# A nanobody against the sheet and flanking helices of RsfS

The starting design was a nanobody modelled against the ribosomal silencing factor RsfS from a Planctomycetota bacterium, with its loops spread over the target's β-sheet and its framework reaching a neighbouring helix. All outcomes here are predictions from modelled complexes, not measurements.

Target sequence: MTSFSSRDLALHTVRLALDKGGEDVRLLQLPKGNGVADFVVIVSGRSDRNVHAIVQGIYSFCKQHHVPRMPVEGESGWMLVDCIDVIVHAFDEEKRALYDIEHLWPLARQIAYDKELKTLVDPDKAIAE

Starting nanobody: QVQLQESGGGLVQPGGSLRLSCAASGSTSGIGMMGWYRQVPGKERELVATITSRGIAMFADSARGRFTISRGNAKNTVYLQMNNLKPEDTAVYYCWSRQLGDDPESTWGQGTQVTVSS

A model of the two together, with the target as the first chain:
């Protein structure tokens, strides 16, 4: 049973992307009724390995907390984890410029997440085992 | 054991349209992304468009606004609708697929020629 709203899930994916060394993290809220997702997160990784680590970390978080998700997809320099309501795209710099995907949704609202991250409760810090 | 078969290539005048199709056969149950690359002789293959298993499409700048990509209901067929074709779109177009998960196995088709010429 998921315990996250789509916004809280998106914020957790932003936190995890940043924790894994992701850079230039953008959180976009898509228009209602778009048919894709509620939120898209776009992040740059420093390398193919960092791109992979970001996406796998988010996938594992979603699995641990019973968030619906698709298997990870991607290619060298671009990977994504599709958590249904939230989709995270991780790119190296070359692929991010090539795809330029944040301009696919000109009506999306860019979310300023800094303050919301400060009040976000990390569900994994309650118990370490 | 996945095989990809392209069709729909040919000769077209500038400004014209073509629809490429790609059908996957064999062990298709684990197919994730599908898409199209193209190659001009003497150059490296370049991305044209991809579509995820859930239908999320992405395009290289050269294709954006002119091409669309879609996926059949069974998710083992992909289509590229190419409109307003230009001579620089002349290339061999390759269908491409990749398995779901983080153990990537890519499969390429044999290619179909698209020629845009008056």
């Amino acid at each position: 049973m998921t315990s996250f709203s789509s916004r809280d899930l998106a914020l957790h994916t932003v936190r995890l992307a940043l924790d894994k060394g992701g850079e230039d993290v953008r959180l976009l809220q898509l228009p209602k009724g778009n048919g894709v997702a509620d939120f898209v997160v776009i992040v740059s990784g420093r390398s193919d390995r960092n791109v992979h680590a970001i996406v796998q970390g988010i996938y594992s978080f979603c699995k641990q907390h019973h968030v619906p998700r698709m298997p990870v997809e991607g290619e060298s320099g671009w990977m994504l984890v599709d958590c249904i309501d939230v989709i995270v795209h991780a790119f190296d710099e070359e692929k991010r410029a090539l795809y330029d995907i944040e301009h696919l949704w000109p009506l999306a609202r860019q979310i300023a997440y800094d303050k919301e991250l400060k009040t976000l409760v990390d569900p994994d810090k309650a118990i370490a085992e | 054991q996945v095989q990809l078969q392209e069709s729909g290539g040919g000769l077209v005048q500038p400004g014209g349209s073509l629809r490429l199709s790609c059908a996957a056969s064999g062990s298709t149950s684990g197919i994730g992304m599908m898409g199209w690359y193209r190659q001009v002789p003497g150059k490296e293959r370049e991305l044209v468009a991809t579509i995820t298993s859930r239908g999320i499409a992405m395009f290289a700048d050269s294709a954006r606004g002119r091409f669309t990509i879609s996926r059949g209901n069974a998710k083992n067929t992909v289509y590229l609708q190419m409109n307003n074709l230009k001579p620089e779109d002349t290339a061999v177009y390759y269908c491409w697929s990749r398995q779901l998960g983080d153990d990537p196995e890519s499969t390429w088709g044999q290619g179909t020629q698209v020629t845009v010429s008056s």

Numbering runs sequentially along each chain, without an antibody scheme. The binder's CDR3 followed the target's Pro71 to Glu75 stretch and reached the helix carrying His52 and Gln56. Binder Met33, in CDR1, lay over target Glu73, Gly74 and Trp78. CDR2 covered the sheet around target Trp78, Leu80 and Asp82, while framework residues Leu47 and Arg64 met target Tyr99.

## CDR3 and CDR2 on the edge and face of the sheet

The first design carried L100F in CDR3, where the leucine had rested against target Pro71 and Glu73. Computed binding went up, and this became the current lead. Phenylalanine kept the same partners, so the contacts alone did not explain the gain, though a flat ring may have covered the proline better.

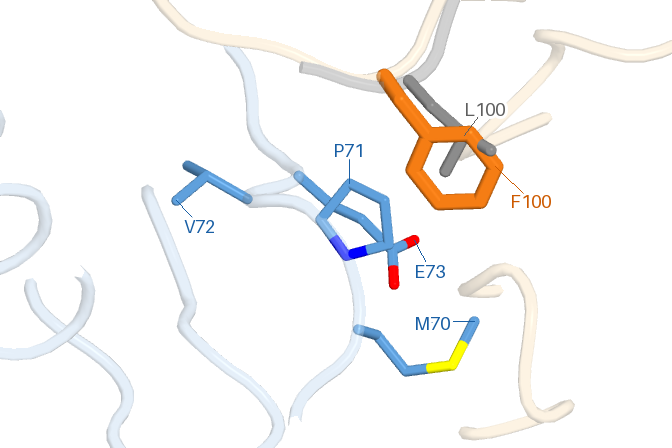
L100F beside target Pro71 and Glu73, with the old side chain in gray, the new one in orange and target residues in blue. These views use one predicted model apiece and draw its polar contacts as dashes; only those that persist from model to model count as bonds in the text.

Next came S53Y and I56T together in CDR2. Binder Ser53 had hydrogen-bonded to target Glu73 through both backbone and side chain, and binder Ile56 had leaned on target Val36. The pair raised computed binding and was carried forward. Tyr53 kept the backbone bond and added contact with target Met70, Thr56 met target Trp105, and binder Met33 gained a backbone bond to Glu73. Aromatic contact with methionine is often favorable, but this comparison could not apportion the credit.

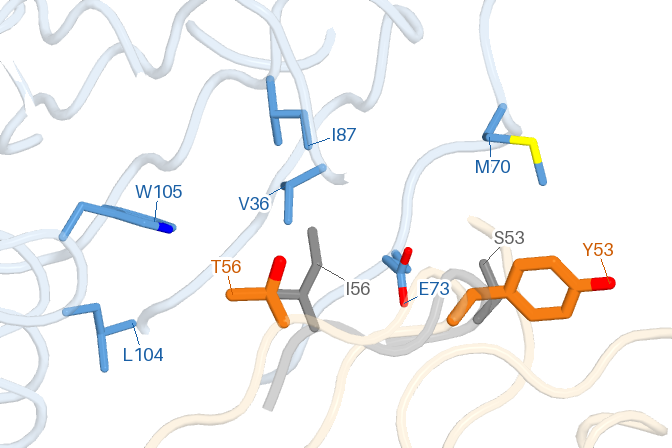
S53Y and I56T with target Val36, Met70, Glu73 and Trp105.

T52H replaced a CDR2 threonine that sat against target Trp78 and Leu80. Computed binding fell sharply, and no reliable pose emerged. A bulky, polar imidazole probably could not fit where a short side chain had nestled against the hydrophobic sheet.

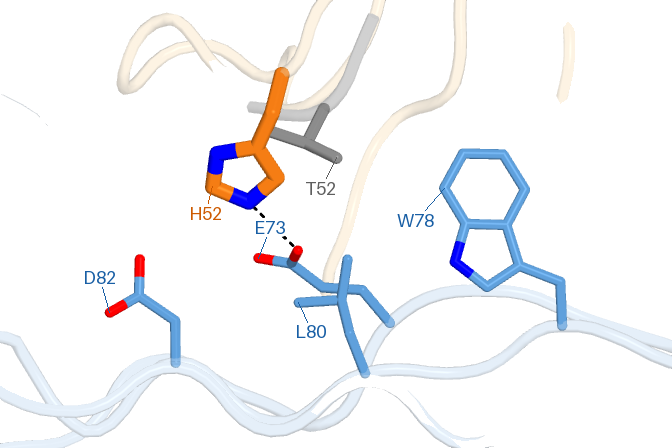
T52H near target Trp78 and Leu80.

Back in CDR3, R98T shortened an arginine that lay along target Glu75. With it, computed binding rose, giving a new lead. The threonine hydrogen-bonded to the backbone of target Gly74. The arginine had shown no salt bridge with the glutamate, so a compact side chain able to bond to the strand may have made better use of the space.

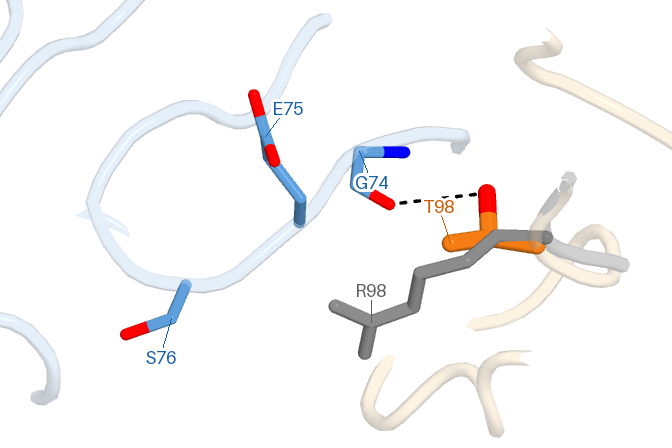
R98T beside target Gly74 and Glu75.

The following design combined T98V with D102S. Binder Thr98 had its bond to Gly74, while binder Asp102 had a backbone bond to target His52 and both touched and hydrogen-bonded to target Gln56. Computed binding went down, so the lead stayed. Valine, shaped like threonine but lacking the hydroxyl, only grazed Gly74 and Glu75, and serine retained just the His52 bond. Either loss could have been responsible.

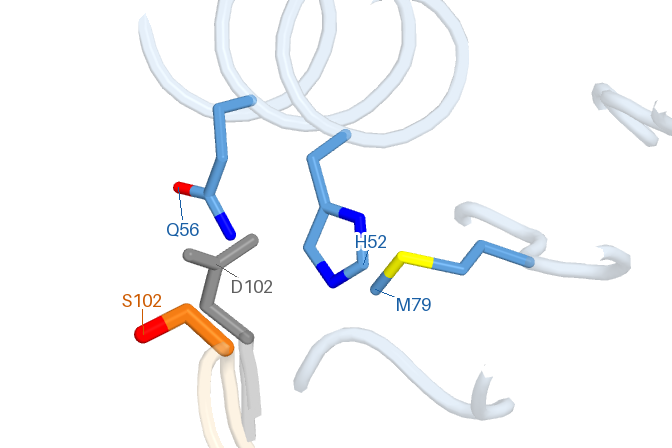
D102S near target His52 and Gln56.

## CDR1 and the CDR3 tip

M33H changed the CDR1 methionine lying across target Gly74 and Trp78. The result was a large drop in computed binding, with no trustworthy placement of the binder. Methionine can bend to follow an indole surface, which the more rigid and polar histidine presumably could not.

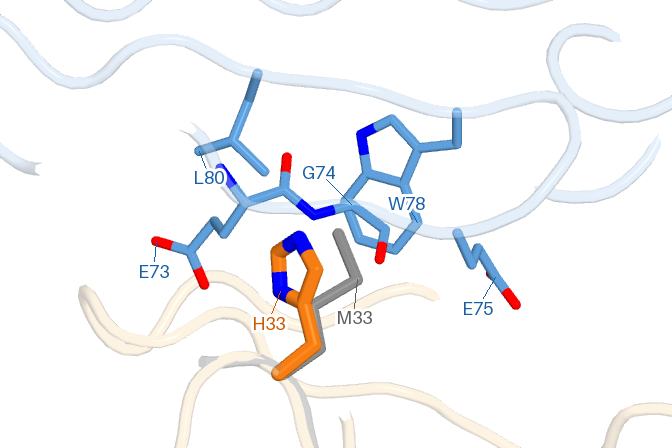
M33H laid onto the earlier design's pose, near target Gly74 and Trp78.

G32M was then paired with D102N. Binder Gly32 had only brushed target Glu73, and Asp102 held its contacts with His52 and Gln56. Computed binding went down steeply, and the complex could not be modelled with confidence. A side chain at 32 might have crowded the loop, or the charge at 102 might have mattered, but the two effects were not separable.

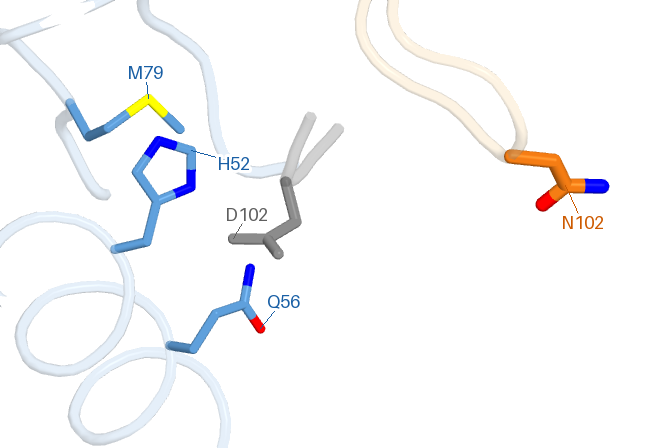
D102N laid onto the earlier design's pose, near target His52 and Gln56.

G101L put a side chain on the CDR3 glycine whose backbone hydrogen-bonded to that of target Val72. This lowered computed binding and was not kept. Leucine made only glancing contact with Val72, the backbone bond disappeared, and neighbouring Asp102 no longer nestled against Gln56. Glycine probably allowed the close approach that backbone pairing required.

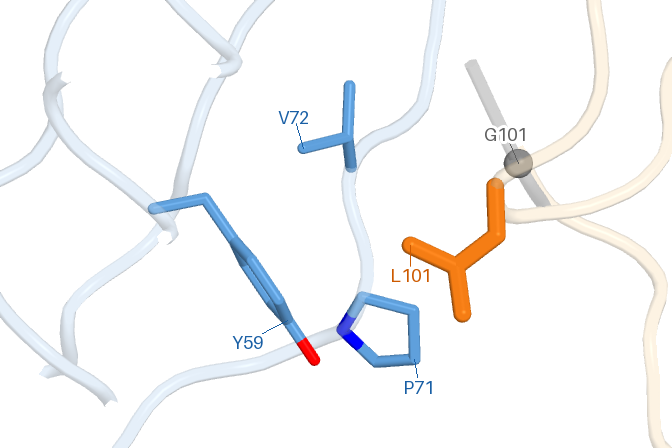
G101L beside target Pro71 and Val72.

Another design joined T52D to D102I, altering the threonine on target Trp78 and Leu80 and the aspartate at target His52 and Gln56. Here computed binding dropped a long way, leaving no dependable pose. Chemically, the pair put a charge against a hydrophobic patch and a hydrocarbon against a polar one, and either mismatch might have sufficed.

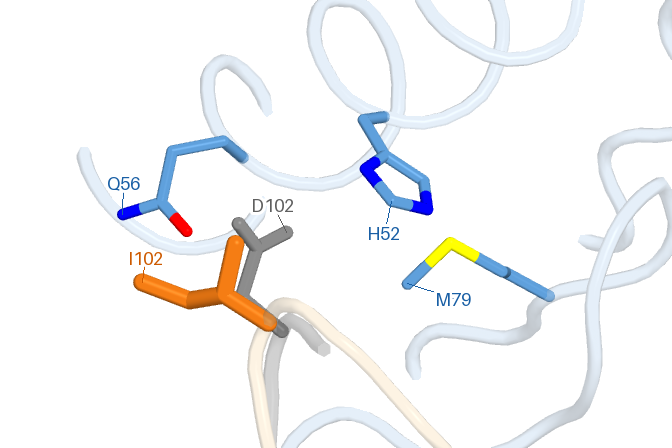
D102I near target His52 and Gln56.

## CDR2 across the sheet

Y53S restored the original serine in place of the tyrosine that touched target Met70 and bonded through its backbone to Glu73. Computed binding declined, and the tyrosine stayed. Serine regained its side-chain bond to Glu73 but gave up Met70, and binder Met58 lost contact with target Leu104. This single replacement suggested that covering Met70 was worth more than the extra hydrogen bond.

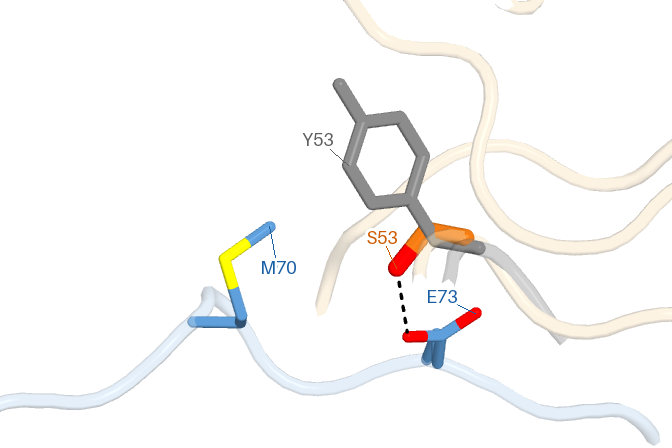
Y53S with target Met70 and Glu73.

M58R replaced the binder methionine lodged among target Trp78, Tyr99, Ile101 and Leu104. Down went computed binding, by a wide margin. Arginine still reached Trp78 and Ile101 and met target Phe91, but lost Tyr99 and Leu104. Although binder Phe100 gained Met70, Thr52 left Trp78, and the bonds from Thr98 to Gly74 and Asp102 to Gln56 broke. A charge in this hydrophobic pocket seems to have unsettled the wider interface.

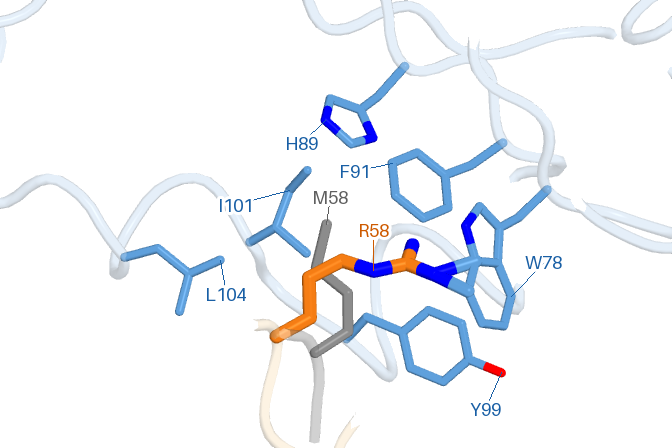
M58R among target Trp78, Phe91, Tyr99, Ile101 and Leu104.

T56A trimmed the binder threonine that rested on target Trp105. Computed binding went up, and the design took over as the current lead. Alanine only skimmed target Val36 and Ile87, but the pose shifted. Binder Met33 traded Gly74 for Leu80, framework Tyr37 exchanged its bond to Glu75 for contact and a bond with Tyr99, and Thr52 came off Trp78. The benefit probably came from letting the nanobody settle differently.

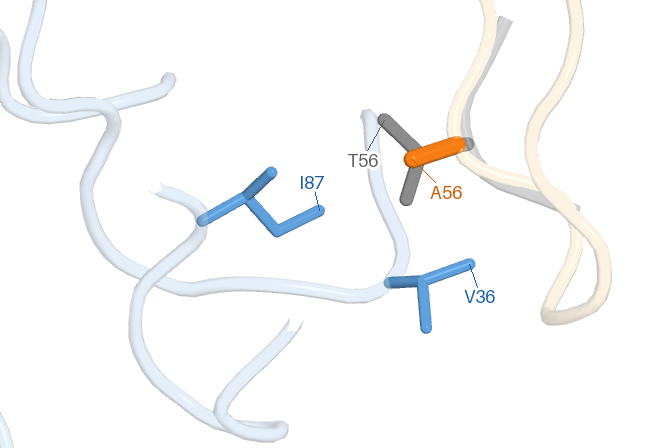
T56A near target Val36 and Ile87, with the old binder laid onto the new pose.

## The loops around the Met70 to Glu75 stretch

W96N and F100L were made together in CDR3. Binder Trp96 had hydrogen-bonded to target Glu75 and lain against it and Trp78, while Phe100 by now touched target Met70, Pro71 and Glu73. Computed binding climbed, and both replacements were kept. Asn96 hardly reached Glu75, and Leu100 retained only Pro71 and Glu73. Elsewhere, binder Glu44, Leu47 and Thr52 gained contact with target Leu98, Trp78 and Leu80, respectively. Binder Tyr37 and Thr98 lost bonds to Tyr99 and Glu73, and Arg54 lost side-chain contact with Val36. Removing the bulky tryptophan may have let the framework close in, though neither replacement was isolated in this pose.

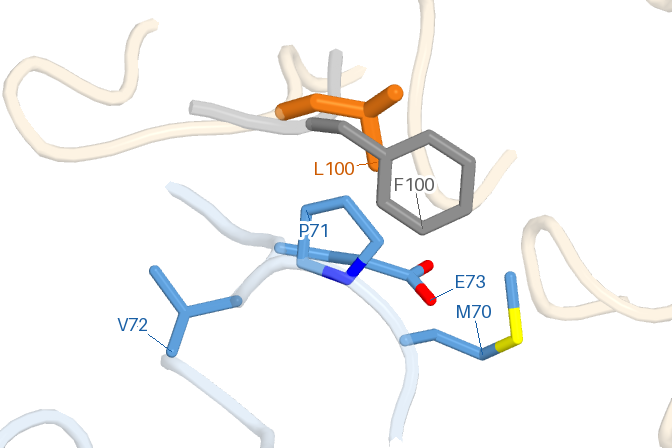
F100L beside target Met70, Pro71 and Glu73.

G32T, on its own, altered the CDR1 glycine that just reached target Glu73. A steep fall in computed binding followed, without a credible pose. So faint a contact did not explain this. Since the design containing methionine here also fared badly, the loop may have needed glycine's flexibility or small size.

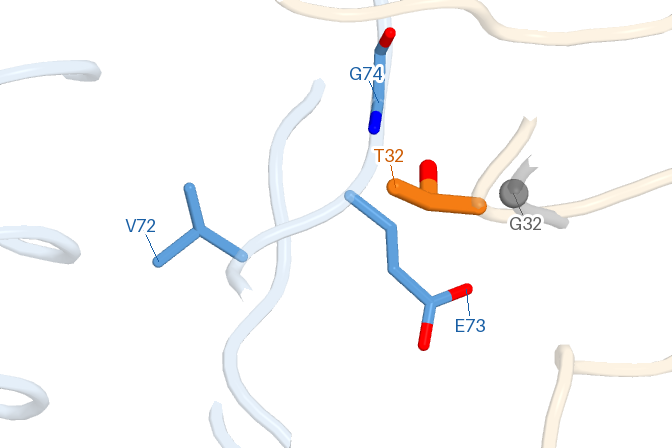
G32T laid onto the earlier design's pose, near target Val72, Glu73 and Gly74.

S106R lengthened a CDR3 serine that touched and hydrogen-bonded to target Glu75. Computed binding went down heavily. The arginine formed a salt bridge with Glu75, and binder Thr98 regained its Gly74 bond, but the new charge also came close to target Lys95. Binder Glu44 and Leu47 lost Leu98 and Trp78. Repulsion and the lost framework contacts probably outweighed the ion pair.

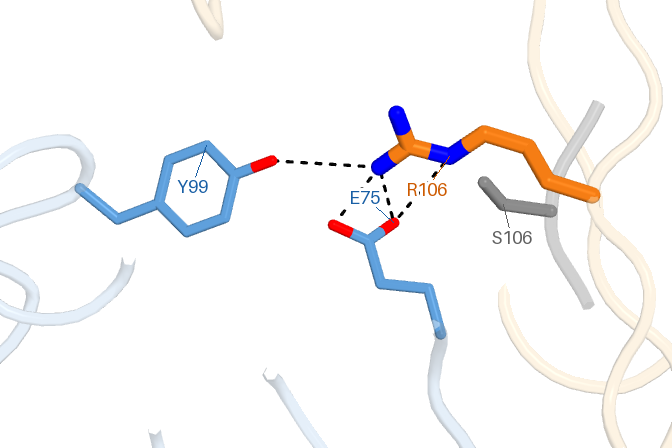
S106R near target Glu75 and Tyr99.

R54L and A57V came together in CDR2. Binder Arg54 had formed a salt bridge with target Asp82, bonded to the backbones of Val36 and Ile84, and lain against Met70, Asp82 and Ile84. Binder Ala57 had scarcely met target Val36 and Trp105. The pair cut computed binding severely and was dropped. Leucine kept only Met70, valine merely grazed Val36, and binder Met58 and Leu100 lost Ile101 and Pro71. Loss of the arginine's polar network was the likelier cause, though it was not tested alone.

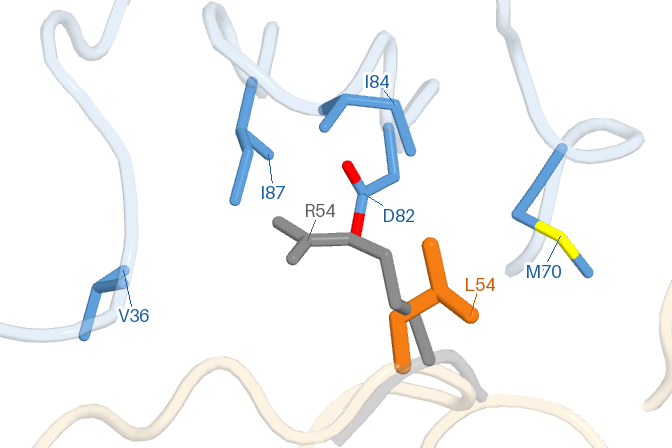
R54L among target Val36, Met70, Asp82 and Ile84.

## The whole interface

The best design overall was the lead obtained with W96N and F100L. It differed from the start by S53Y, I56A, W96N and R98T, position 100 having returned to leucine. Its computed binding was far above that of the start, and its interface was modelled with confidence.

Final nanobody: QVQLQESGGGLVQPGGSLRLSCAASGSTSGIGMMGWYRQVPGKERELVATITYRGAAMFADSARGRFTISRGNAKNTVYLQMNNLKPEDTAVYYCNSTQLGDDPESTWGQGTQVTVSS

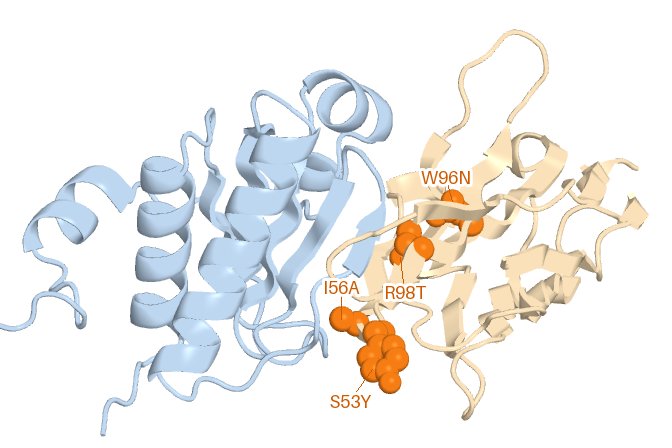
The final complex, with the target pale blue, the binder pale orange and side chains that differ from the start shown as orange spheres.

Over the target's hydrophobic patch around Trp78, Leu80, Ile101 and Leu104, the predictions favor flexible methionines at binder positions 33 and 58 and a compact threonine at 52. They favor tyrosine at 53 to cover Met70 and a small residue at 56. Arg54 appears worth keeping for Asp82 and the nearby backbone carbonyls.

Along the target's Pro71 to Glu75 stretch, the models prefer glycine at binder position 101 for backbone pairing, short hydroxyl-bearing residues at 98 and 106, and a hydrophobic side chain at 100. Asn96 and Asp102 have more tentative support, since those positions changed only in pairs.

The predictions argue against histidine or charge on the hydrophobic patch, side chains at binder positions 32 and 101, and a long positive residue at 106, where reaching target Glu75 also means approaching Lys95.